# Tuning a nanobody against a Salicaceae TF-B3 domain-containing protein

Target, a TF-B3 domain-containing protein from Salicaceae, possibly a single domain of it: MEKIFTKKLNNIDIERRIVLSENLIKGFPRGHEEYLKFKDEDGRVWTFRCRVPPGGSSRPALSGDWFVFVRSKQLKVGDVIEIALDREKDRSGVDQFTIRFKKQLDR

Starting nanobody: QLQLVESGGGLVQAGGSMRLSCAASRNTFLYTIGWHRQAPGKQRELVAKIILNITSYADSVKGRFTISRDNTKNTVYLQMNSLKVEDTAVYYCAAYVPSTDRFYWGQGTQVTVSS

Predicted complex (target, then binder):
């Protein structure tokens, strides 16, 4: 398991889309989108839309099923998410994006 | 449709070096892309893979092979050093595209290591 991104969620992340760090996907062209599959701790697969908007100032973001994921897991401002790669050693050699979260206890 | 074209293979003496190139028709940064090889009479095996800038290697090539990428050219490279006769194989570039749930394969390039 290779950890690639951790974020404490803010209002925009909860309400609309999670904004990623530019370094995470800096090799991905602006104005393009890709649908990526993320596996959660229960084994459910979520499809998030990954897009860097056209223009110089926008950061990459995940959307699509992201909002459904947030509601399904009852995520709130202050909760932490972690995105990682599961470096599976099956015959296909496919890496699997994973997503985990940690709830803040004092809400 | 993703197309992959390998180049750089050929004949090399044991202990030598060779660099393979995999040119993709579009950006592969968010895909698992890598090198597989198939020696005569053997099953195809994963040699090295890269996604984002995160790499992984088969135990048999660790320390000798390096996978890298140039995103401005949509190209992935395999630098092979300290080559051994058992590295002789057809080397294939392959990428997994999540949106289609399919692997896309190049046609392969022959690497022959002579003693």
């Amino acid at each position: 398991m290779e950890k690639i991104f951790t974020k404490k969620l803010n209002n925009i992340d909860i309400e609309r889309r999670i904004v990623l760090s530019e370094n995470l996907i800096k090799g991905f062209p602006r104005g393009h989108e890709e649908y990526l599959k993320f596996k959660d701790e229960d084994g459910r697969v979520w499809t998030f839309r990954c897009r860097v908007p056209p223009g110089g100032s926008s950061r990459p973001a995940l959307s699509g099923d992201w909002f459904v994921f947030v509601r399904s897991k009852q995520l709130k401002v202050g909760d932490v998410i972690e995105i990682a790669l599961d470096r599976e050693k099956d015959r296909s050699g496919v890496d699997q994006f994973t997503i985990r979260f940690k709830k803040q206890l004092d809400r | 449709q993703l197309q992959l074209v390998e180049s750089g293979g050929g004949l090399v003496q044991a202990g030598g070096s060779m660099r393979l190139s995999c040119a993709a028709s579009r950006n592969t940064f968010l895909y698992t892309i890598g090198w597989h090889r198939q020696a005569p009479g053997k099953q195809r095996e994963l040699v090295a893979k890269i996604i984002l800038n995160i790499t992984s290697y088969a135990d048999s090539v660790k320390g000798r092979f390096t996978i890298s990428r140039d995103n401005t050219k949509n190209t992935v490279y395999l630098q092979m050093n300290s080559l051994k006769v058992e590295d002789t194989a057809v080397y294939y570039c392959a990428a997994y595209v999540p949106s289609t749930d399919r692997f896309y394969w190049g046609q392969g390039t022959q690497v022959t290591v002579s003693s």

The site combined strands and loops. Binder CDR1 lay against target Ile25, Gly27 to Pro29, Glu34 and Leu36, and reached Asp95. CDR2 covered target Glu2, Leu85, Arg87, Asp95 and Phe97, while CDR3 rested on Val94.

Numbering is sequential along each chain, not an antibody scheme, and all mutations were in the binder. Every structure and outcome here was computed, not measured.

## Design 1: p.Leu30Ile/p.Ser99Glu

Leu30 sat among target Ile25, Phe28, Glu34 and Leu36, while Ser99 grazed Glu34 and Tyr35. Predicted binding was much weaker than for the starting nanobody, which was retained. Ile30 kept only target Glu34 and Leu36, and binder Asn27 and Tyr31 lost hydrogen bonds. Branching nearer the backbone may have fitted this hollow poorly, although Glu99, without a steady contact, could also have contributed.

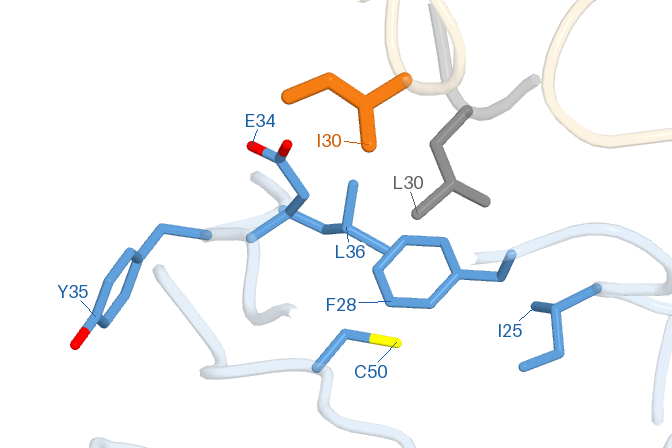
Close-up of p.Leu30Ile, old side chain gray and new orange, with target residues including Ile25, Phe28 and Leu36 in blue. Dashes in these pictures mark polar contacts in a single prediction; the discussion ignores those that don't recur across predictions.

## Design 2: p.Tyr31Leu/p.Leu52Met/p.Tyr96Leu

Tyr31 hydrogen-bonded to target Glu34, Leu52 skimmed Ile4, Leu24, Ile25 and Phe97, and Tyr96 touched Val94. This design came out ahead in the prediction, and all three mutations were carried forward. Met52 packed against target Ile4 and Phe97, both new leucines kept their predecessors' packing partners, and binder Leu30 reached target Cys50. Methionine's longer, flexible chain plausibly suited the hydrophobic patch, but no mutation was tested alone.

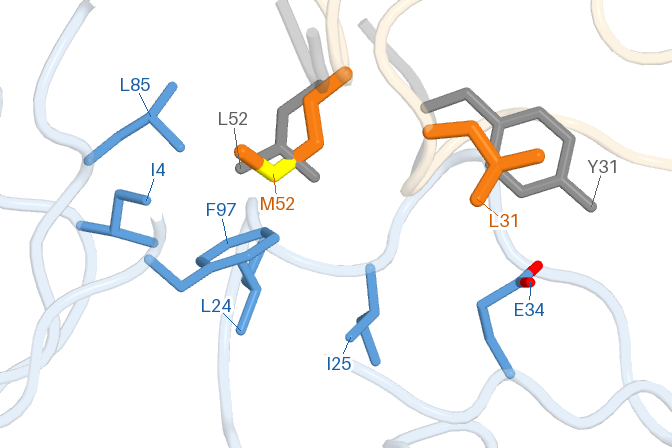
Close-up of p.Leu52Met/p.Tyr31Leu with target Ile4, Glu34 and Phe97.

## Design 3: p.Leu30Phe/p.Met52Arg

Leu30 contacted target Phe28, Glu34, Leu36 and Cys50, and Met52 met Ile4 and Phe97. The pair was predicted to weaken binding greatly against the best design so far. No reliable arrangement emerged, so it is only an inference that these largely apolar surfaces disfavored extra bulk or charge.

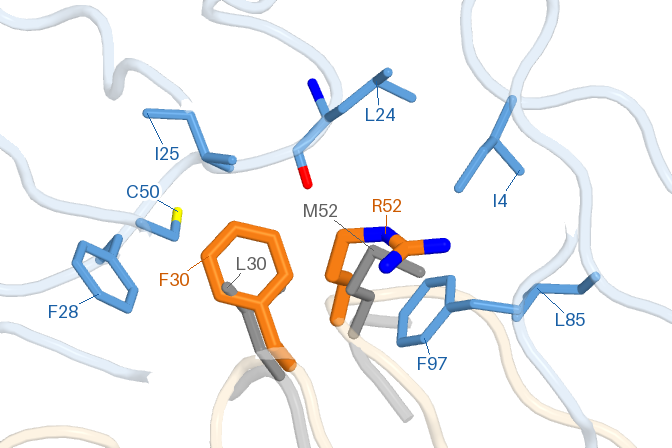
Close-up of p.Leu30Phe/p.Met52Arg with target Ile4, Phe28, Cys50 and Phe97.

## Design 4: p.Asn27Phe/p.Leu30Arg/p.Leu31Tyr

Asn27 hydrogen-bonded to the target's Gly27 backbone, Leu30 occupied its hollow, and Leu31 touched target Glu34. The design fell far behind in the prediction. The binder shifted, with Arg30 forming a salt bridge to target Glu34 as binder Arg26 lost its own. Phe27 made only glancing contacts and Tyr31 no steady ones. The new charge pair apparently could not replace the lost packing and hydrogen bonds.

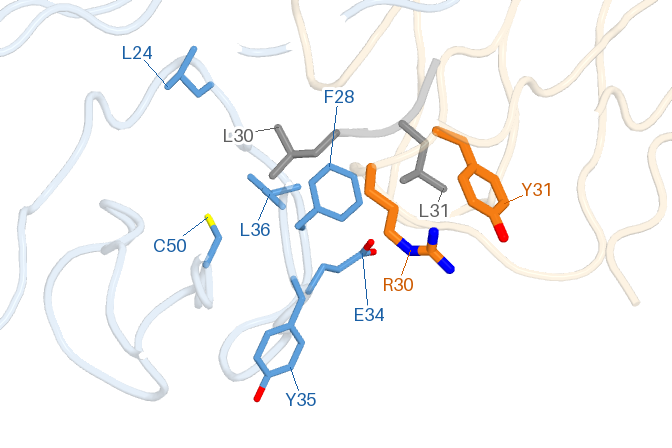
Close-up of p.Leu30Arg/p.Leu31Tyr with target Phe28, Glu34 and Leu36.

## Design 5: p.Arg26Glu/p.Thr32Ser/p.Ser99Ile

Arg26 paired with target Glu34, Thr32 hydrogen-bonded to both backbone and side chain of Asp95, and Ser99 brushed Tyr35. Predicted binding was far weaker. The binder could not be placed confidently, though repulsion between Glu26 and target Glu34 was one possible cause.

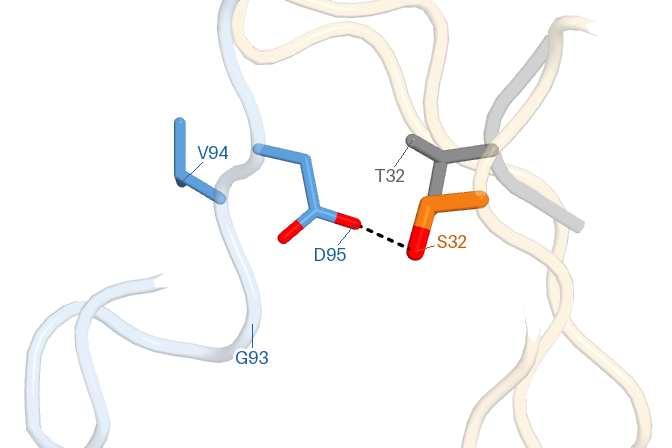
Close-up of p.Thr32Ser with target Gly93, Val94 and Asp95.

## Design 6: p.Arg26Gln/p.Ile54Phe

Arg26 supplied the bridge to target Glu34, and Ile54 lay against Glu2 and Arg87. This design was predicted to bind more weakly. Phe54 added target Ile4, Leu85 and a backbone hydrogen bond to Arg87, but Gln26 had no lasting partner. Losing the salt bridge may have outweighed those gains.

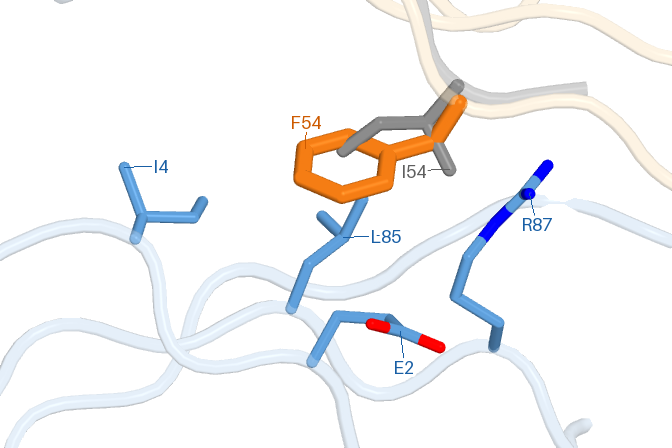
Close-up of p.Ile54Phe with target Glu2, Ile4, Leu85 and Arg87.

## Design 7: p.Leu31Tyr/p.Arg102Glu

Leu31 rested on target Glu34, whereas Arg102 had no consistent contact. The design came out behind in the prediction. Tyr31 scarcely reached target Glu34, and Glu102 remained unengaged. Binder Asp101 gained a salt bridge to target Lys37, perhaps too little to offset binder Thr32 losing its bond to the Asp95 backbone.

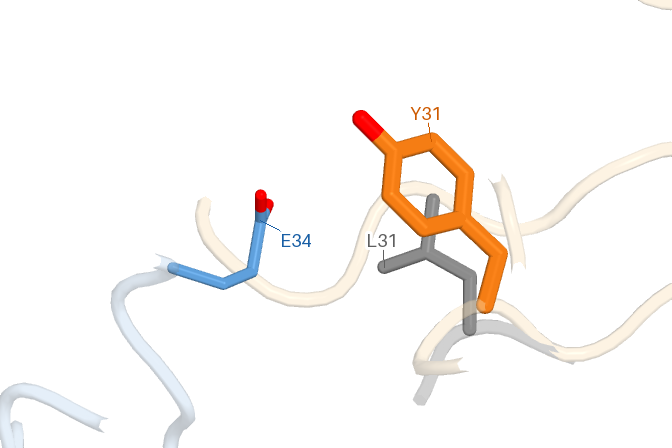
Close-up of p.Leu31Tyr with target Glu34.

## Design 8: p.Leu30Ile/p.Thr32Ser/p.Thr55Pro

Leu30 nestled beside target Phe28, Thr32 held Asp95, and Thr55 made a backbone hydrogen bond to Arg87. The mutations were predicted to weaken binding sharply. There was no dependable complex to inspect, but proline lacks an amide hydrogen and could have disrupted that backbone bond.

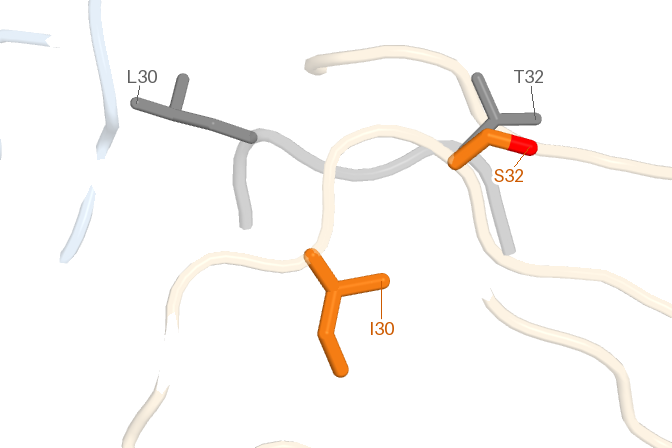
Close-up of p.Leu30Ile/p.Thr32Ser, with the earlier binder superposed on the new pose.

## Design 9: p.Arg26His/p.Thr32Ile/p.Ser99Ile

Arg26 and Thr32 engaged target Glu34 and Asp95, with Ser99 just reaching Tyr35. Predicted binding was much weaker, and the placement uncertain. Histidine is mostly neutral and isoleucine has no hydroxyl, so both target acids may have lost partners.

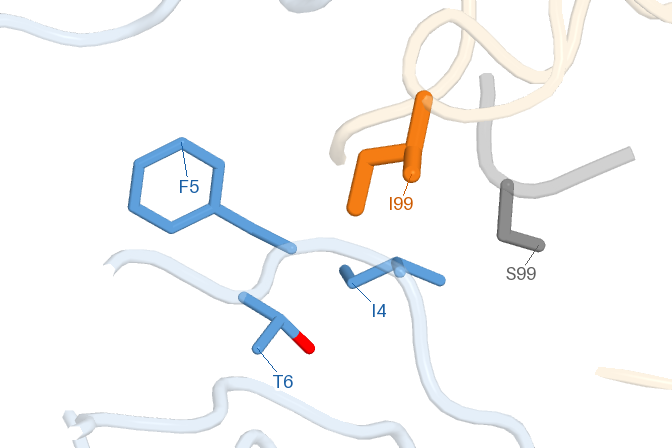
Close-up of p.Ser99Ile with target Ile4, Phe5 and Thr6, the earlier binder overlaid on the new pose.

## Design 10: p.Ser56Leu/p.Pro98Tyr/p.Ser99Arg

Ser56 grazed target Arg87, Pro98 brushed Tyr35 and Lys37, and Ser99 skimmed Tyr35. The design was predicted to bind more weakly. Yet Leu56 packed against target Arg87, Tyr98 against Leu36, Asp95 and Phe97, and Arg99 against Tyr35. The cost may have lain at target Asp95, which lost its backbone bond to binder Thr32 and its packing with Lys49.

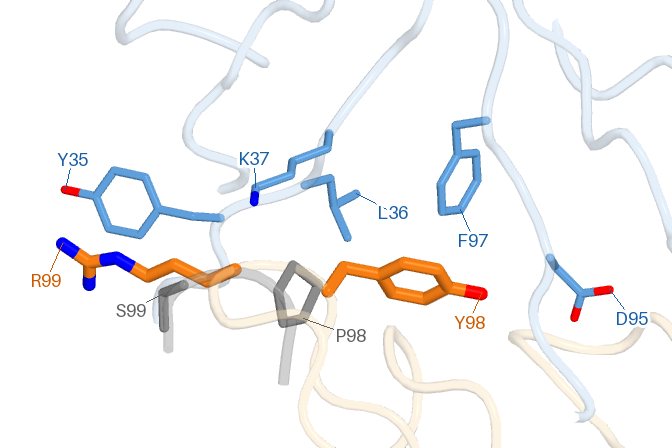
Close-up of p.Pro98Tyr/p.Ser99Arg with target Tyr35, Leu36, Lys37, Asp95 and Phe97.

## Design 11: p.Ile51Phe/p.Ser99Asp/p.Asp101Leu

Ile51 sat among target Leu85, Asp95 and Phe97, while Ser99 and Asp101 lightly touched Tyr35 and Lys37. This combination came out far behind in the prediction, without a trustworthy geometry. A ring at position 51 may have been too large, although the other mutations could share responsibility.

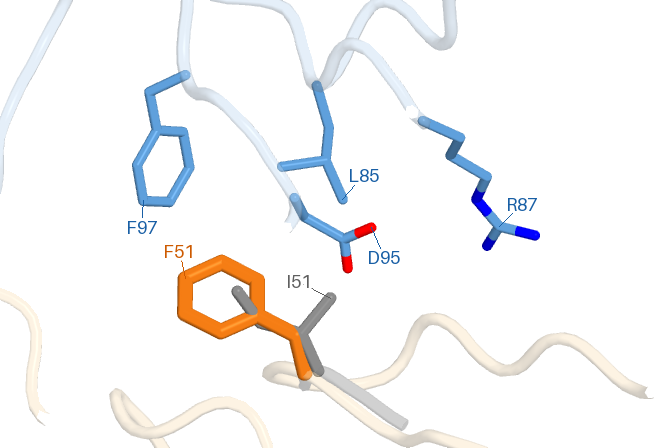
Close-up of p.Ile51Phe with target Leu85, Arg87, Asp95 and Phe97.

## Design 12: p.Phe29Pro/p.Met52Val

Phe29 covered target Ile25, Gly27 and Phe28, and Met52 reached Ile4 and Phe97. Predicted binding was far weaker, with no convincing placement. Both replacements were smaller and probably surrendered packing, and proline may also have distorted CDR1.

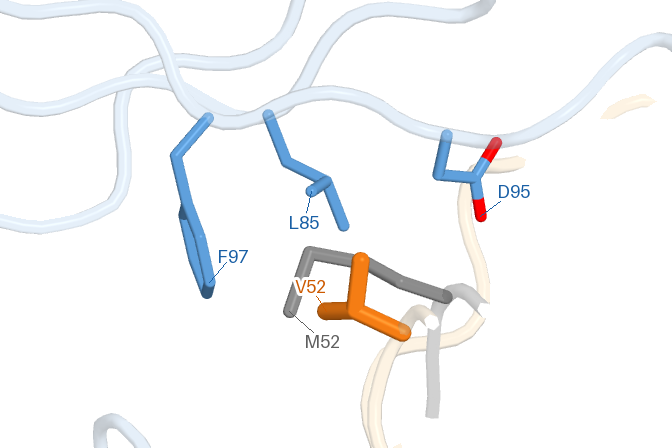
Close-up of p.Met52Val with target Leu85, Asp95 and Phe97, the earlier binder overlaid on the new pose.

## Design 13: p.Asn27Arg/p.Phe29Tyr/p.Thr32Phe

Asn27 and Phe29 met the target loop around Gly27, while Thr32 bonded to Asp95. The design was predicted to bind much more weakly. Its contacts were unresolved, but a phenyl ring could not have reproduced the hydrogen bonding of threonine's hydroxyl, a likely contributor.

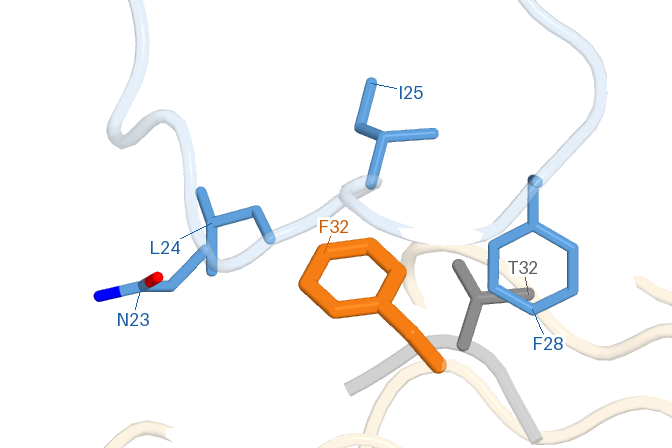
Close-up of p.Thr32Phe with target Asn23, Leu24, Ile25 and Phe28, the earlier binder overlaid on the new pose.

## Design 14: p.Phe29Leu/p.Leu96Phe

Phe29 lay on target Ile25, Gly27 and Phe28, and Leu96 on Val94. The pair was predicted to strengthen binding, and this became the best design so far. Leu29 retained target Ile25 and Phe28, and Phe96 retained Val94. With no new partners, the contacts did not explain the gain.

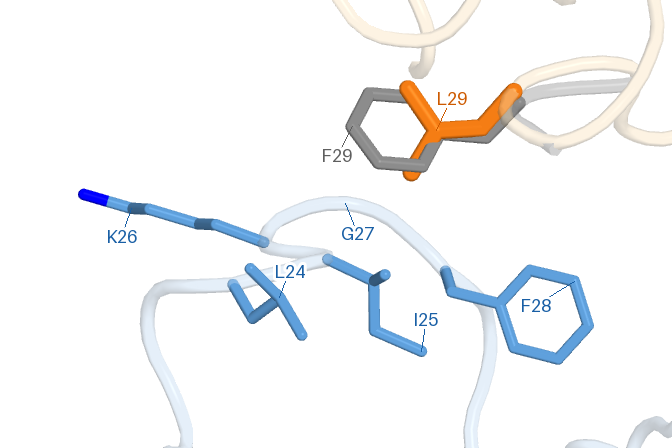
Close-up of p.Phe29Leu with target Leu24 through Phe28.

## Design 15: p.Leu29Phe/p.Leu31Tyr/p.Met52Phe

Leu29 touched target Ile25 and Phe28, Leu31 met Glu34, and Met52 contacted Ile4, Leu24 and Phe97. The design fell far behind in the prediction. Phe29 traded target Phe28 for Lys26, Phe52 traded Ile4 for Ile25, and Tyr31 hydrogen-bonded to Glu34. Binder Arg26 lost its salt bridge and Thr32 its bond to the target backbone, suggesting that the rings together unsettled neighboring contacts.

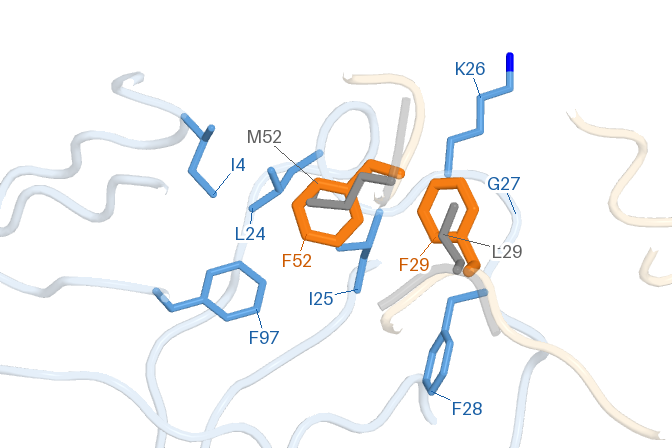
Close-up of p.Met52Phe/p.Leu29Phe with target Ile4, Ile25, Phe28 and Phe97.

## Design 16: p.Asn27Tyr/p.Leu29Glu/p.Lys49Tyr

Asn27 bonded to the target's Gly27 backbone, Leu29 met Ile25 and Phe28, and Lys49 formed a salt bridge with Asp95. Predicted binding was much weaker, and no reliable complex emerged. Removing that bridge while putting a carboxylate beside apolar residues was probably costly.

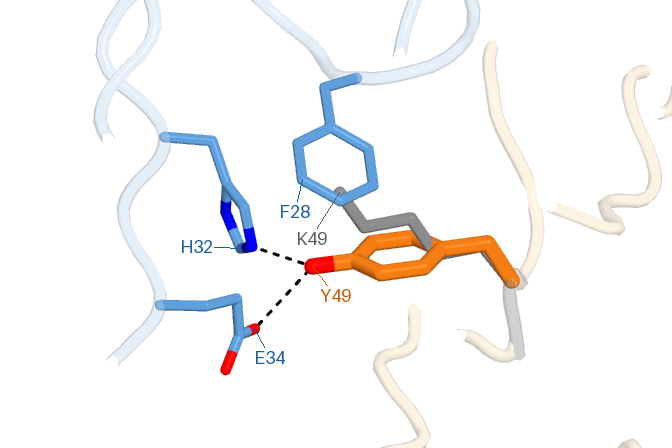
Close-up of p.Lys49Tyr with target Phe28, His32 and Glu34, the earlier binder overlaid on the new pose.

## The sequence carried forward

Design 14 was best overall, carrying p.Phe29Leu/p.Tyr31Leu/p.Leu52Met/p.Tyr96Phe relative to the start. It was predicted to bind far more tightly than the starting nanobody, with a confidently modelled interface.

Its sequence: QLQLVESGGGLVQAGGSMRLSCAASRNTLLLTIGWHRQAPGKQRELVAKIIMNITSYADSVKGRFTISRDNTKNTVYLQMNSLKVEDTAVYYCAAFVPSTDRFYWGQGTQVTVSS

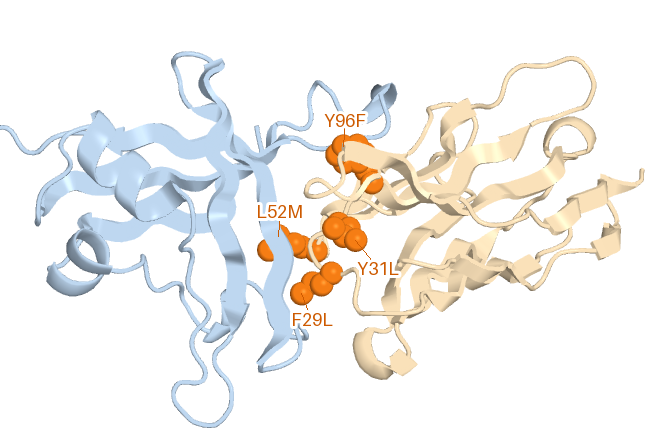
The whole complex, target pale blue and binder pale orange, with side chains differing from the start as orange spheres.

## What this target wants

The predictions favored aliphatic binder side chains on two hydrophobic surfaces: Leu29 and Leu30 around target Ile25 and Phe28, and Ile51 and Met52 around target Phe97. Binder Leu31 lay on target Glu34, Ile54 beside Arg87, and the rings of Phe96 and Phe103 on Val94.

They also favored keeping the binder's polar anchors: positive Arg26 and Lys49 opposite target Glu34 and Asp95, Thr32's hydroxyl at Asp95, Asn27 at the Gly27 backbone, and Thr55's backbone at Arg87.

Designs that replaced Leu30 or Thr32, restored Tyr31, or put charge against the apolar surfaces all came out behind in the prediction, though always with other mutations present. Extra contacts elsewhere did not compensate when a polar anchor was lost.